# Minibinder design review: Immunity protein 50 from Ferrimonas

Target sequence: MKVFSGIDLNDSFVMSWKLSASELLMELEASIWPDSELYLAPKSNEYTCYRRITLVFSGFTEVRGLYNIASTEGTVDLDGTTDYGNIDTFSKVLSGFLLSGSFGDVEVVGGHVQLEVTT

Starting minibinder: MIRYYLRANRKALVDALRRLGVEIFKIKISLEDGGKSIYFVVLDGEKGVIEIFREDSLPEDELVVTVSSENKEIEEKLNQIVEAAVKEVNN

Predicted complex (target, then binder):
């Protein structure tokens, strides 16, 4: 899964998603590899660097196969937060992007994806 | 706009910028070929932007770094810091 150099999507957790007319936003607790510009030293009780990031899809003509988050069962972690598992697959294709997980088997038709992190 | 030429090592640049007193409070990365990074920064309480990107006319191991700020004094200071950071990374 090479779309996001320096990020281990299979070890990252989906925290939420929201589809609007202009954007698909996916919030992740992302596992960051040490050679990434996003890397920070792991917290004292963590094995690796985790950072909250947002994937921002925009400029698409259509999003297919996305579940409504209100109808999707998450997992409540020990600290009370809810996650929806990993991104199982993610690829850039000629027609846009394909991604899968508890959020659905999703095709984003056309457009671009940007990664955003706030410190 | 002043352009700095960085050997492709974005992590080393980030580390150098932080050591030189630049606070980075937001990062955006576009997933186009080569990737463009936009760092939203604060220096002396004022905001600036540092961009890092590839250009087709440059070797694959070179990145362009640019600086902007609405505050010209801060823009000049950021340019000096980026120049030092790029030299550190390239050395």
């Amino acid at each position: 899964m090479k779309v996001f150099s320096g990020i281990d999507l299979n070890d990252s957790f989906v925290m939420s998603w929201k589809l609007s007319a202009s954007e698909l936003l996916m919030e992740l607790e992302a596992s960051i590899w040490p050679d990434s510009e996003l890397y920070l030293a792991p917290k004292s009780n963590e094995y690796t660097c985790y950072r909250r990031i947002t994937l921002v899809f925009s400029g698409f003509t259509e999003v297919r196969g996305l579940y409504n988050i209100a109808s999707t069962e998450g997992t409540v972690d020990l600290d009370g937060t809810t996650d929806y598992g990993n991104i199982d697959t993610f690829s850039k294709v000629l027609s846009g992007f394909l991604l899968s997980g508890s959020f659905g088997d999703v095709e984003v038709v056309g457009g671009h994806v940007q990664l955003e992190v706030t410190t | 706009m002043i352009r700095y030429y960085l050997r492709a090592n974005r992590k080393a640049l980030v580390d150098a910028l932080r050591r030189l007193g630049v606070e980075i409070f937001k990062i955006k990365i576009s997933l186009e070929d080569g990737g463009k990074s936009i760092y939203f920064v604060v220096l002396d309480g004022e905001k600036g932007v540092i961009e890092i990107f590839r250009e087709d006319s440059l070797p694959e191991d070179e990145l362009v770094v640019t600086v902007s700020s609405e505050n010209k004094e801060i823009e000049e200071k950021l340019n000096q810091i980026v120049e030092a950071a790029v030299k550190e990374v390239n050395n």

All structures and binding outcomes here come from computational prediction, not measurement.

## The second strand and first helix

The first variant is K26->V, in the binder's second strand, where the lysine only grazes the target's V117 and T118. Once it is introduced, the predicted interaction strengthens. The valine packs against the target's E116, and its branched side chain may help hold the strand extended. This becomes the running best.

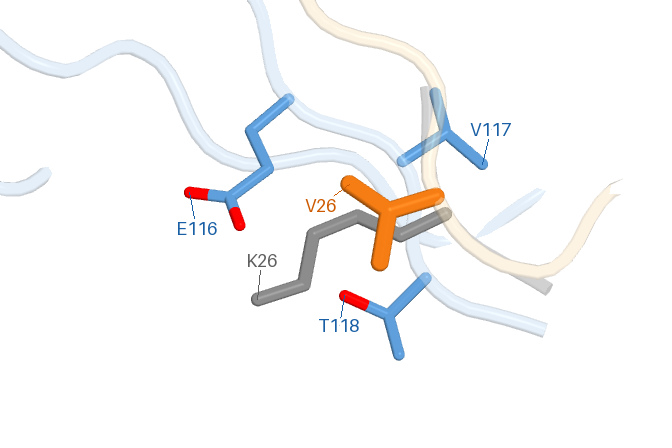
K26->V beside the target's E116, V117 and T118, with the old side chain gray, the new one orange and target residues blue. Each close-up shows one of several predicted models, with close polar atoms joined by dashes; the text counts only contacts that most of the models share.

R18->L replaces a first-helix arginine lying near a like charge, the target's R51. Summary for this substitution: a predicted setback. The leucine just brushes the target's L40, so removing the apparent repulsion brings little contact in return. R18 stays.

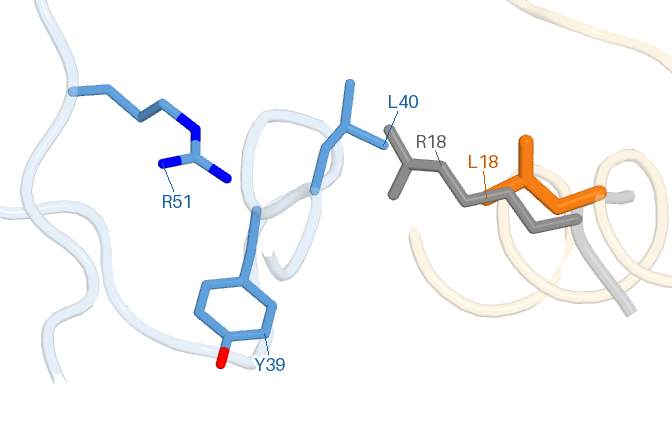
R18->L with the target's Y39, L40 and R51.

I24->V/I27->Q/L31->V changes the second strand and following loop. I24 skims the target's T119, I27 packs on its L38 and L31 on its F4 and V113, while their backbones pair with target V117 and V113, respectively. Against the running best, the variant is predicted to bind far more weakly. No reliable pose emerges. Lost hydrophobic packing is plausible, but no substitution can be singled out.

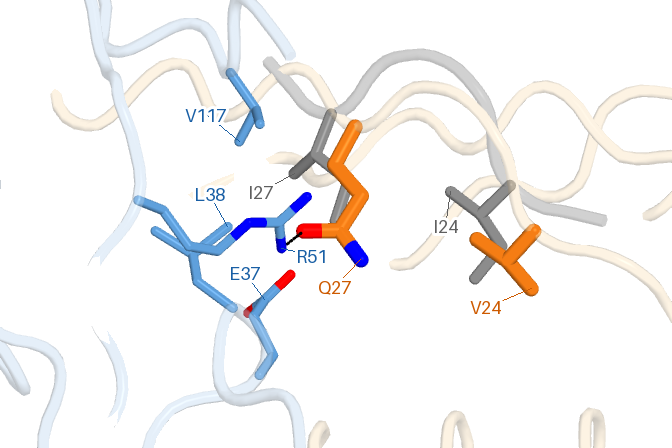
I27->Q and I24->V with the target's E37, L38, R51 and V117.

I29->S replaces a second-strand residue that packs on the target's E37, L38 and L115 and pairs with the L115 backbone. It makes predicted binding weaker. Serine keeps the backbone hydrogen bond but loses the packing, suggesting that strand pairing needs a nonpolar side chain to support it here.

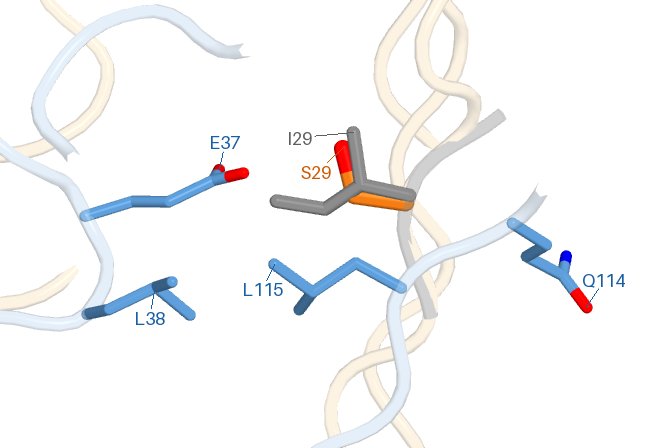
I29->S with the target's E37, L38, Q114 and L115.

## Around the target's E37

S37->Y alters a third-strand serine that hydrogen bonds to the target's E37. The variant behaves as a severely compromised binder in the prediction. Tyrosine packs on E37 without that bond, while the binder's R10 loses its packing there and its K11 shifts off the target's D35 and S36. The ring probably crowds the helix's approach to this loop.

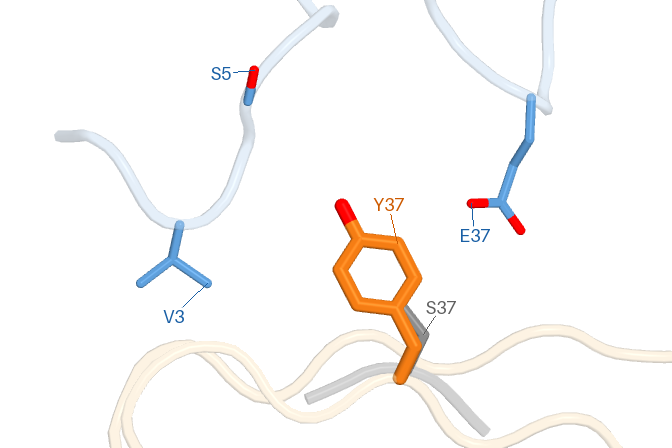
S37->Y with the target's V3, S5 and E37.

In R10->K/S30->D, the helix arginine packs and forms a salt bridge with the target's E37, and the strand serine lightly touches its V113 and Q114. With both introduced, the modelled interaction strengthens. Lysine preserves the arginine's contacts, while aspartate packs on Q114 and hydrogen bonds to it. A carboxylate suits a glutamine amide, though neither substitution is tested alone. Both carry forward.

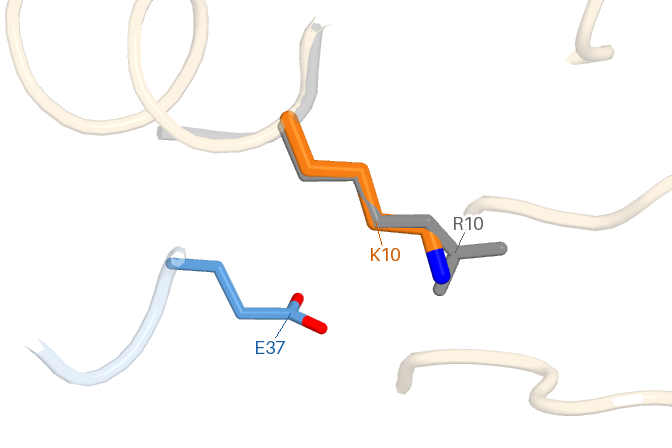
R10->K beside the target's E37.

## The binder's loops and outlying positions

G35->Q adds a side chain at a loop position with no consistent target contact. Summary for G35->Q: an essentially neutral change in predicted binding. Glutamine hydrogen bonds to the backbone of the target's K2, but an exposed bond may gain little over one to water. The running best keeps glycine.

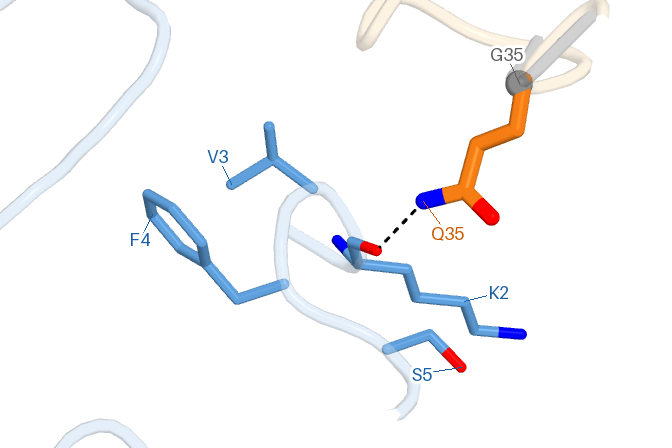
G35->Q with the target's K2, V3, F4 and S5.

L20->Y/G35->Q pairs that substitution with one in the first helix; neither original residue holds a target contact. So, this variant versus the running best: predicted binding is much weaker. Y20 stays off the target, Q35 merely grazes target F4 and S5, and the binder's D30 loses its bond to target Q114. Since G35->Q alone is neutral, the tyrosine is the likelier cause, perhaps by disturbing the binder's own packing.

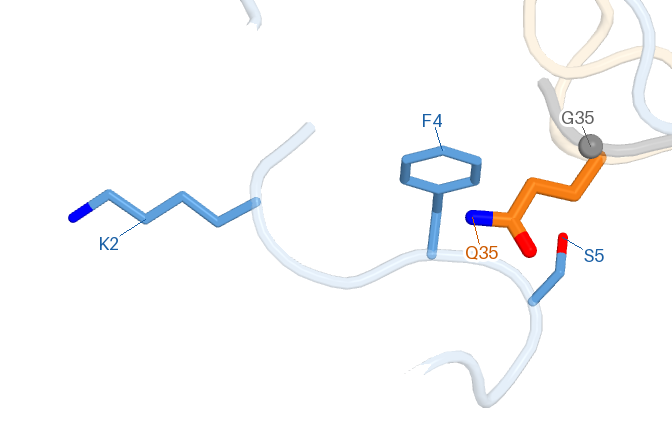
G35->Q with the target's K2, F4 and S5.

M1->G/G35->Q/K47->P changes the N-terminus, the same loop and the fourth strand, all without steady target contacts. It makes predicted binding drastically weaker, leaving no trustworthy pose. Proline lacks the backbone NH used in sheet pairing, so damage to the fold is a reasonable, unproven explanation.

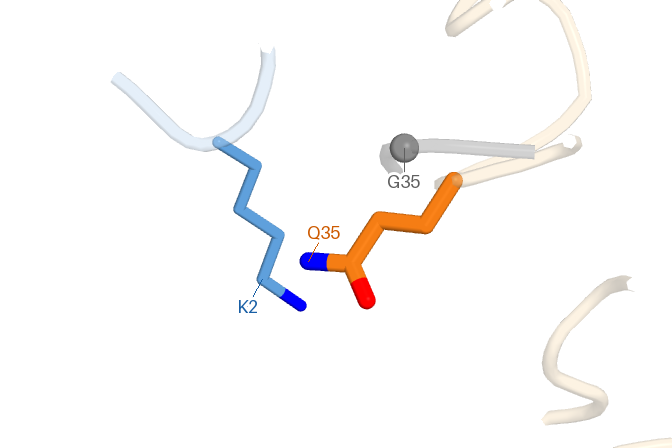
G35->Q near the target's K2, with the variant overlaid on the earlier pose.

## Along the paired strands and their flanks

I27->R/D30->S/R54->Y replaces the isoleucine on the target's L38, the aspartate bonded to its Q114, and a loop arginine without stable contact. The variant is modelled as a badly compromised binder, with no dependable pose. Serine at 30 is compatible with a pose in earlier designs, so a charge against L38 is the more natural suspect, though it is not isolated.

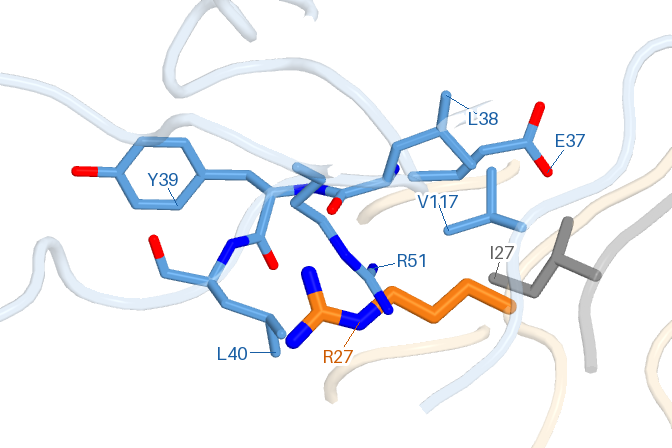
I27->R near the target's E37, L38, Y39, L40, R51 and V117, with the variant overlaid on the earlier pose.

In K11->Y/E32->L, the helix lysine lies against the target's D35, S36 and Y39, and the loop glutamate against its H112. Once these are introduced, the predicted interaction weakens sharply. Both new residues keep the same partners, so contacts explain little. Losing a positive charge beside an acidic loop, or a negative one beside histidine, could matter.

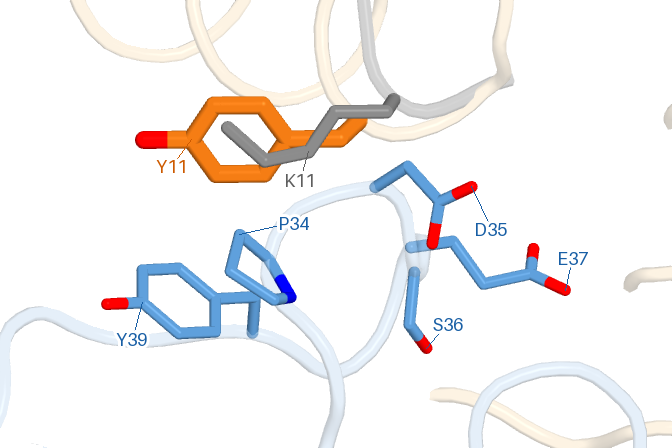
K11->Y with the target's P34, D35, S36, E37 and Y39.

Y4->F removes a hydroxyl from a first-strand residue that does not engage the target. Summary for Y4->F: no appreciable predicted change. Phenylalanine also stays clear of the target, and the hydroxyl appears dispensable. It is not adopted.

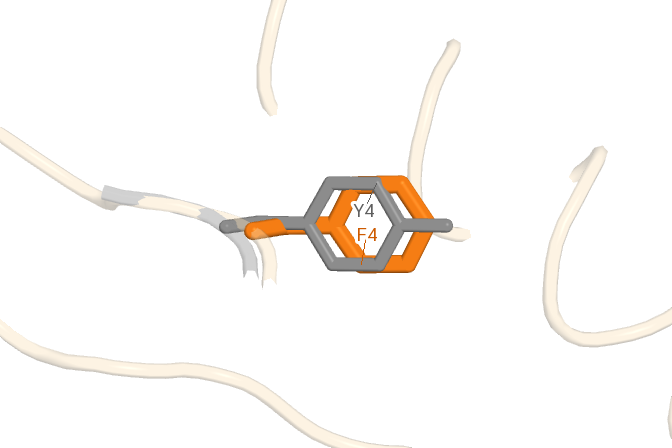
Y4->F, with no target residue close enough to draw.

K28->W/Y39->K replaces a second-strand lysine lying on the target's Q114 and E116 and a third-strand tyrosine hydrogen bonded to its E37. Compared with the running best, the variant is expected to bind far more weakly. It has no credible pose. Either a bulky ring on this polar surface or the loss of the tyrosine could be responsible.

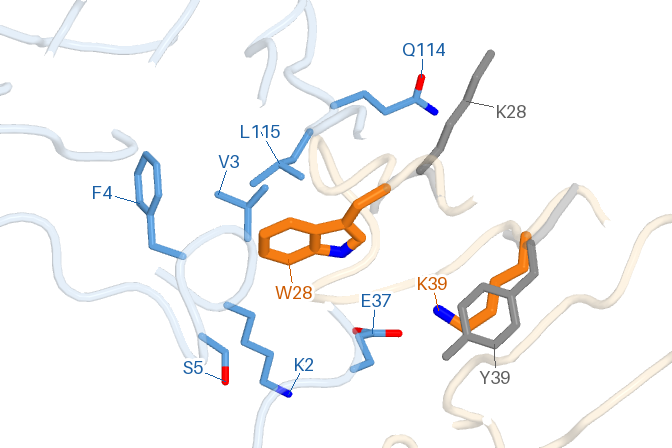
K28->W and Y39->K near the target's F4, E37, Q114 and L115, with the variant overlaid on the earlier pose.

E70->K reverses the charge of a loop residue with no regular target contact. It makes computed binding weaker. The lysine does not reach the target either, yet the binder's D30 loses its bond to target Q114 and its V26 leaves target T118. The effect seems indirect, and its cause is unclear.

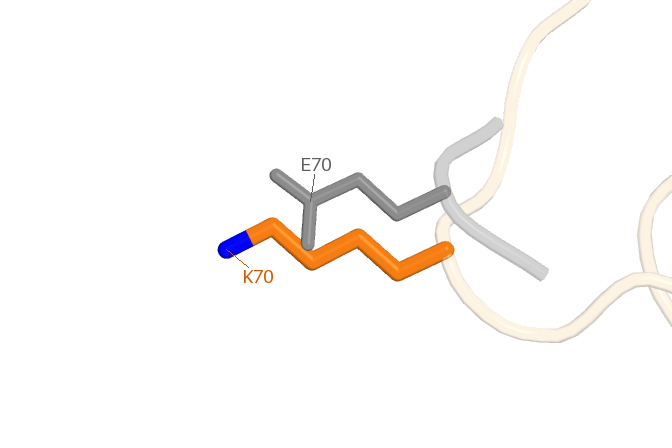
E70->K, with no target residue close enough to draw.

F25->K/E32->D/S37->T involves a strand backbone paired with the target's T119, the glutamate on its H112, and the serine bonded to its E37. The variant behaves as an improved binder in the prediction. K25 keeps the pairing and T37 only brushes E37. D32 packs on the target's F97 and H112 and hydrogen bonds to its V113 backbone, while the binder's L31 adds packing on target F4 and L115. The shorter acid may seat this loop better, although the credit cannot be divided. All three enter the running best.

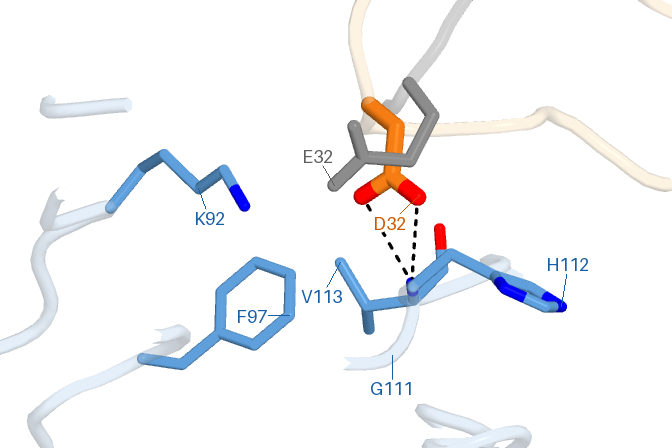
E32->D with the target's K92, F97, G111, H112 and V113.

V14->L enlarges a helix residue in slight contact with the target's E37. Once it is introduced, the predicted interaction weakens. Leucine does pack on E37, but extra nonpolar bulk may shield the carboxylate from water without offering it a polar partner. Valine stays.

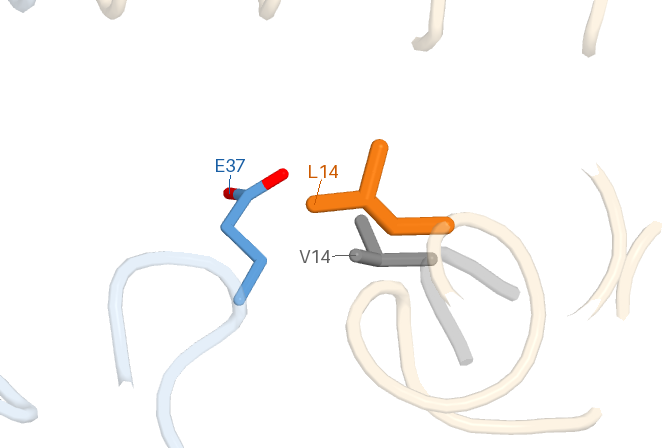
V14->L beside the target's E37.

R18->Y/D30->E changes the arginine near the target's R51 and the aspartate bonded to its Q114. Summary for the pair: a large predicted setback. Tyrosine finds no lasting contact, and glutamate loses the bond, only skimming target V113 and Q114. The longer acid may overshoot, but replacing R18 is also costly in the leucine variant, so both could contribute.

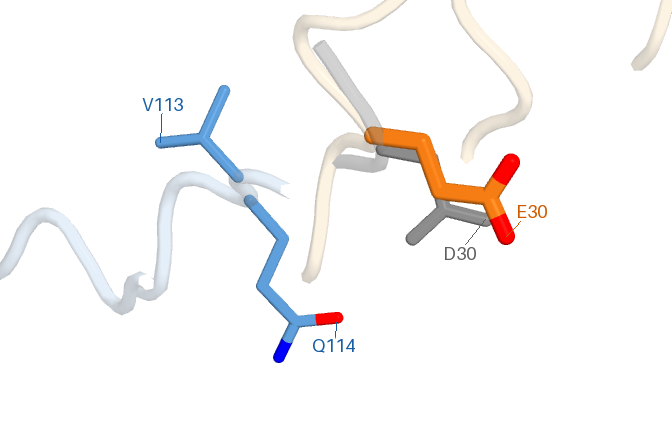
D30->E with the target's V113 and Q114.

I24->L/I27->V/I29->V alters second-strand residues that hydrogen bond with the backbones of the target's T119, V117 and L115, respectively; I27 also packs on its L38. So, this variant versus the running best: predicted binding is far weaker. Those contacts all persist and do not account for the drop. The smaller valines may fill the interface less completely.

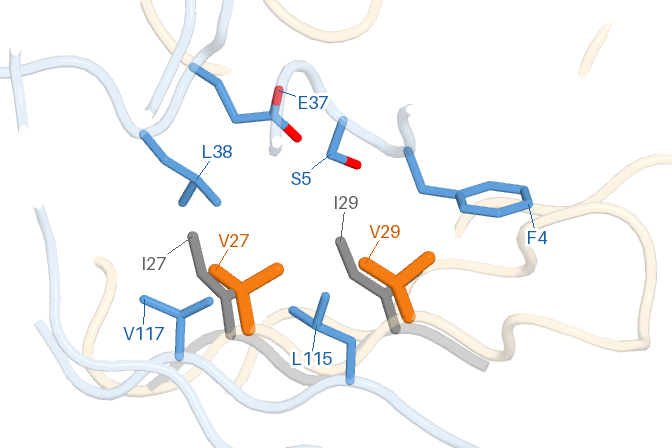
I27->V and I29->V with the target's F4, S5, E37, L38, L115 and V117.

K25->Y/D30->N/D32->E changes the residue paired with the target's T119, the aspartate bonded to its Q114, and the aspartate against its F97, H112 and V113. Together they make predicted binding much weaker. Y25 and N30 keep their hydrogen bonds, but E32 retains only H112. That fits a preference for the shorter acid at 32, though the other substitutions may share the cost.

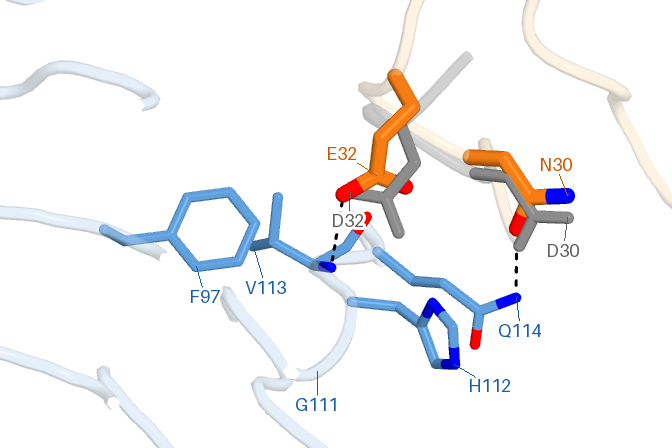
D32->E and D30->N with the target's F97, G111, H112, V113 and Q114.

## What the target wants from a binder

The overall best carries R10->K/F25->K/K26->V/S30->D/E32->D/S37->T. It has a confidently modelled interface and is predicted to bind far better than the starting design.

Its sequence is: MIRYYLRANKKALVDALRRLGVEIKVIKIDLDDGGKTIYFVVLDGEKGVIEIFREDSLPEDELVVTVSSENKEIEEKLNQIVEAAVKEVNN

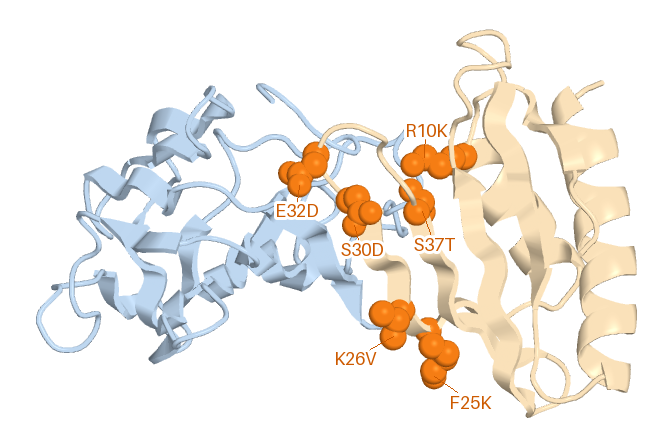
The whole final complex, with the target pale blue, the binder pale orange and side chains that differ from the start as orange spheres.

The predictions favor a binder that extends the target's sheet, with binder positions 25, 27, 29 and 31 pairing with the backbones of target T119, V117, L115 and V113. They favor isoleucine at 27 and 29 and leucine at 31, facing the hydrophobic patch of target L38, L115, V113 and F4, and valine over lysine at 26. Among these side-chain preferences, only those at 26 and 29 rest on single substitutions.

The polar contacts appear to need a precise reach. The favored design has aspartate at 30 for the target's Q114 and at 32 for its H112 and V113 backbone, with lysine at 28 across its Q114 and E116. At the target's acidic D35–E37 loop, it uses lysines at 10 and 11, a hydrogen-bonding tyrosine at 39, and small residues at 14 and 37.

The predictions argue against added bulk at binder positions 14 and 37, smaller or polar side chains on the hydrophobic patch, and replacing the binder's R18 merely because a like charge is nearby. Positions away from the interface also need care, since changes there can weaken predicted binding without touching the target.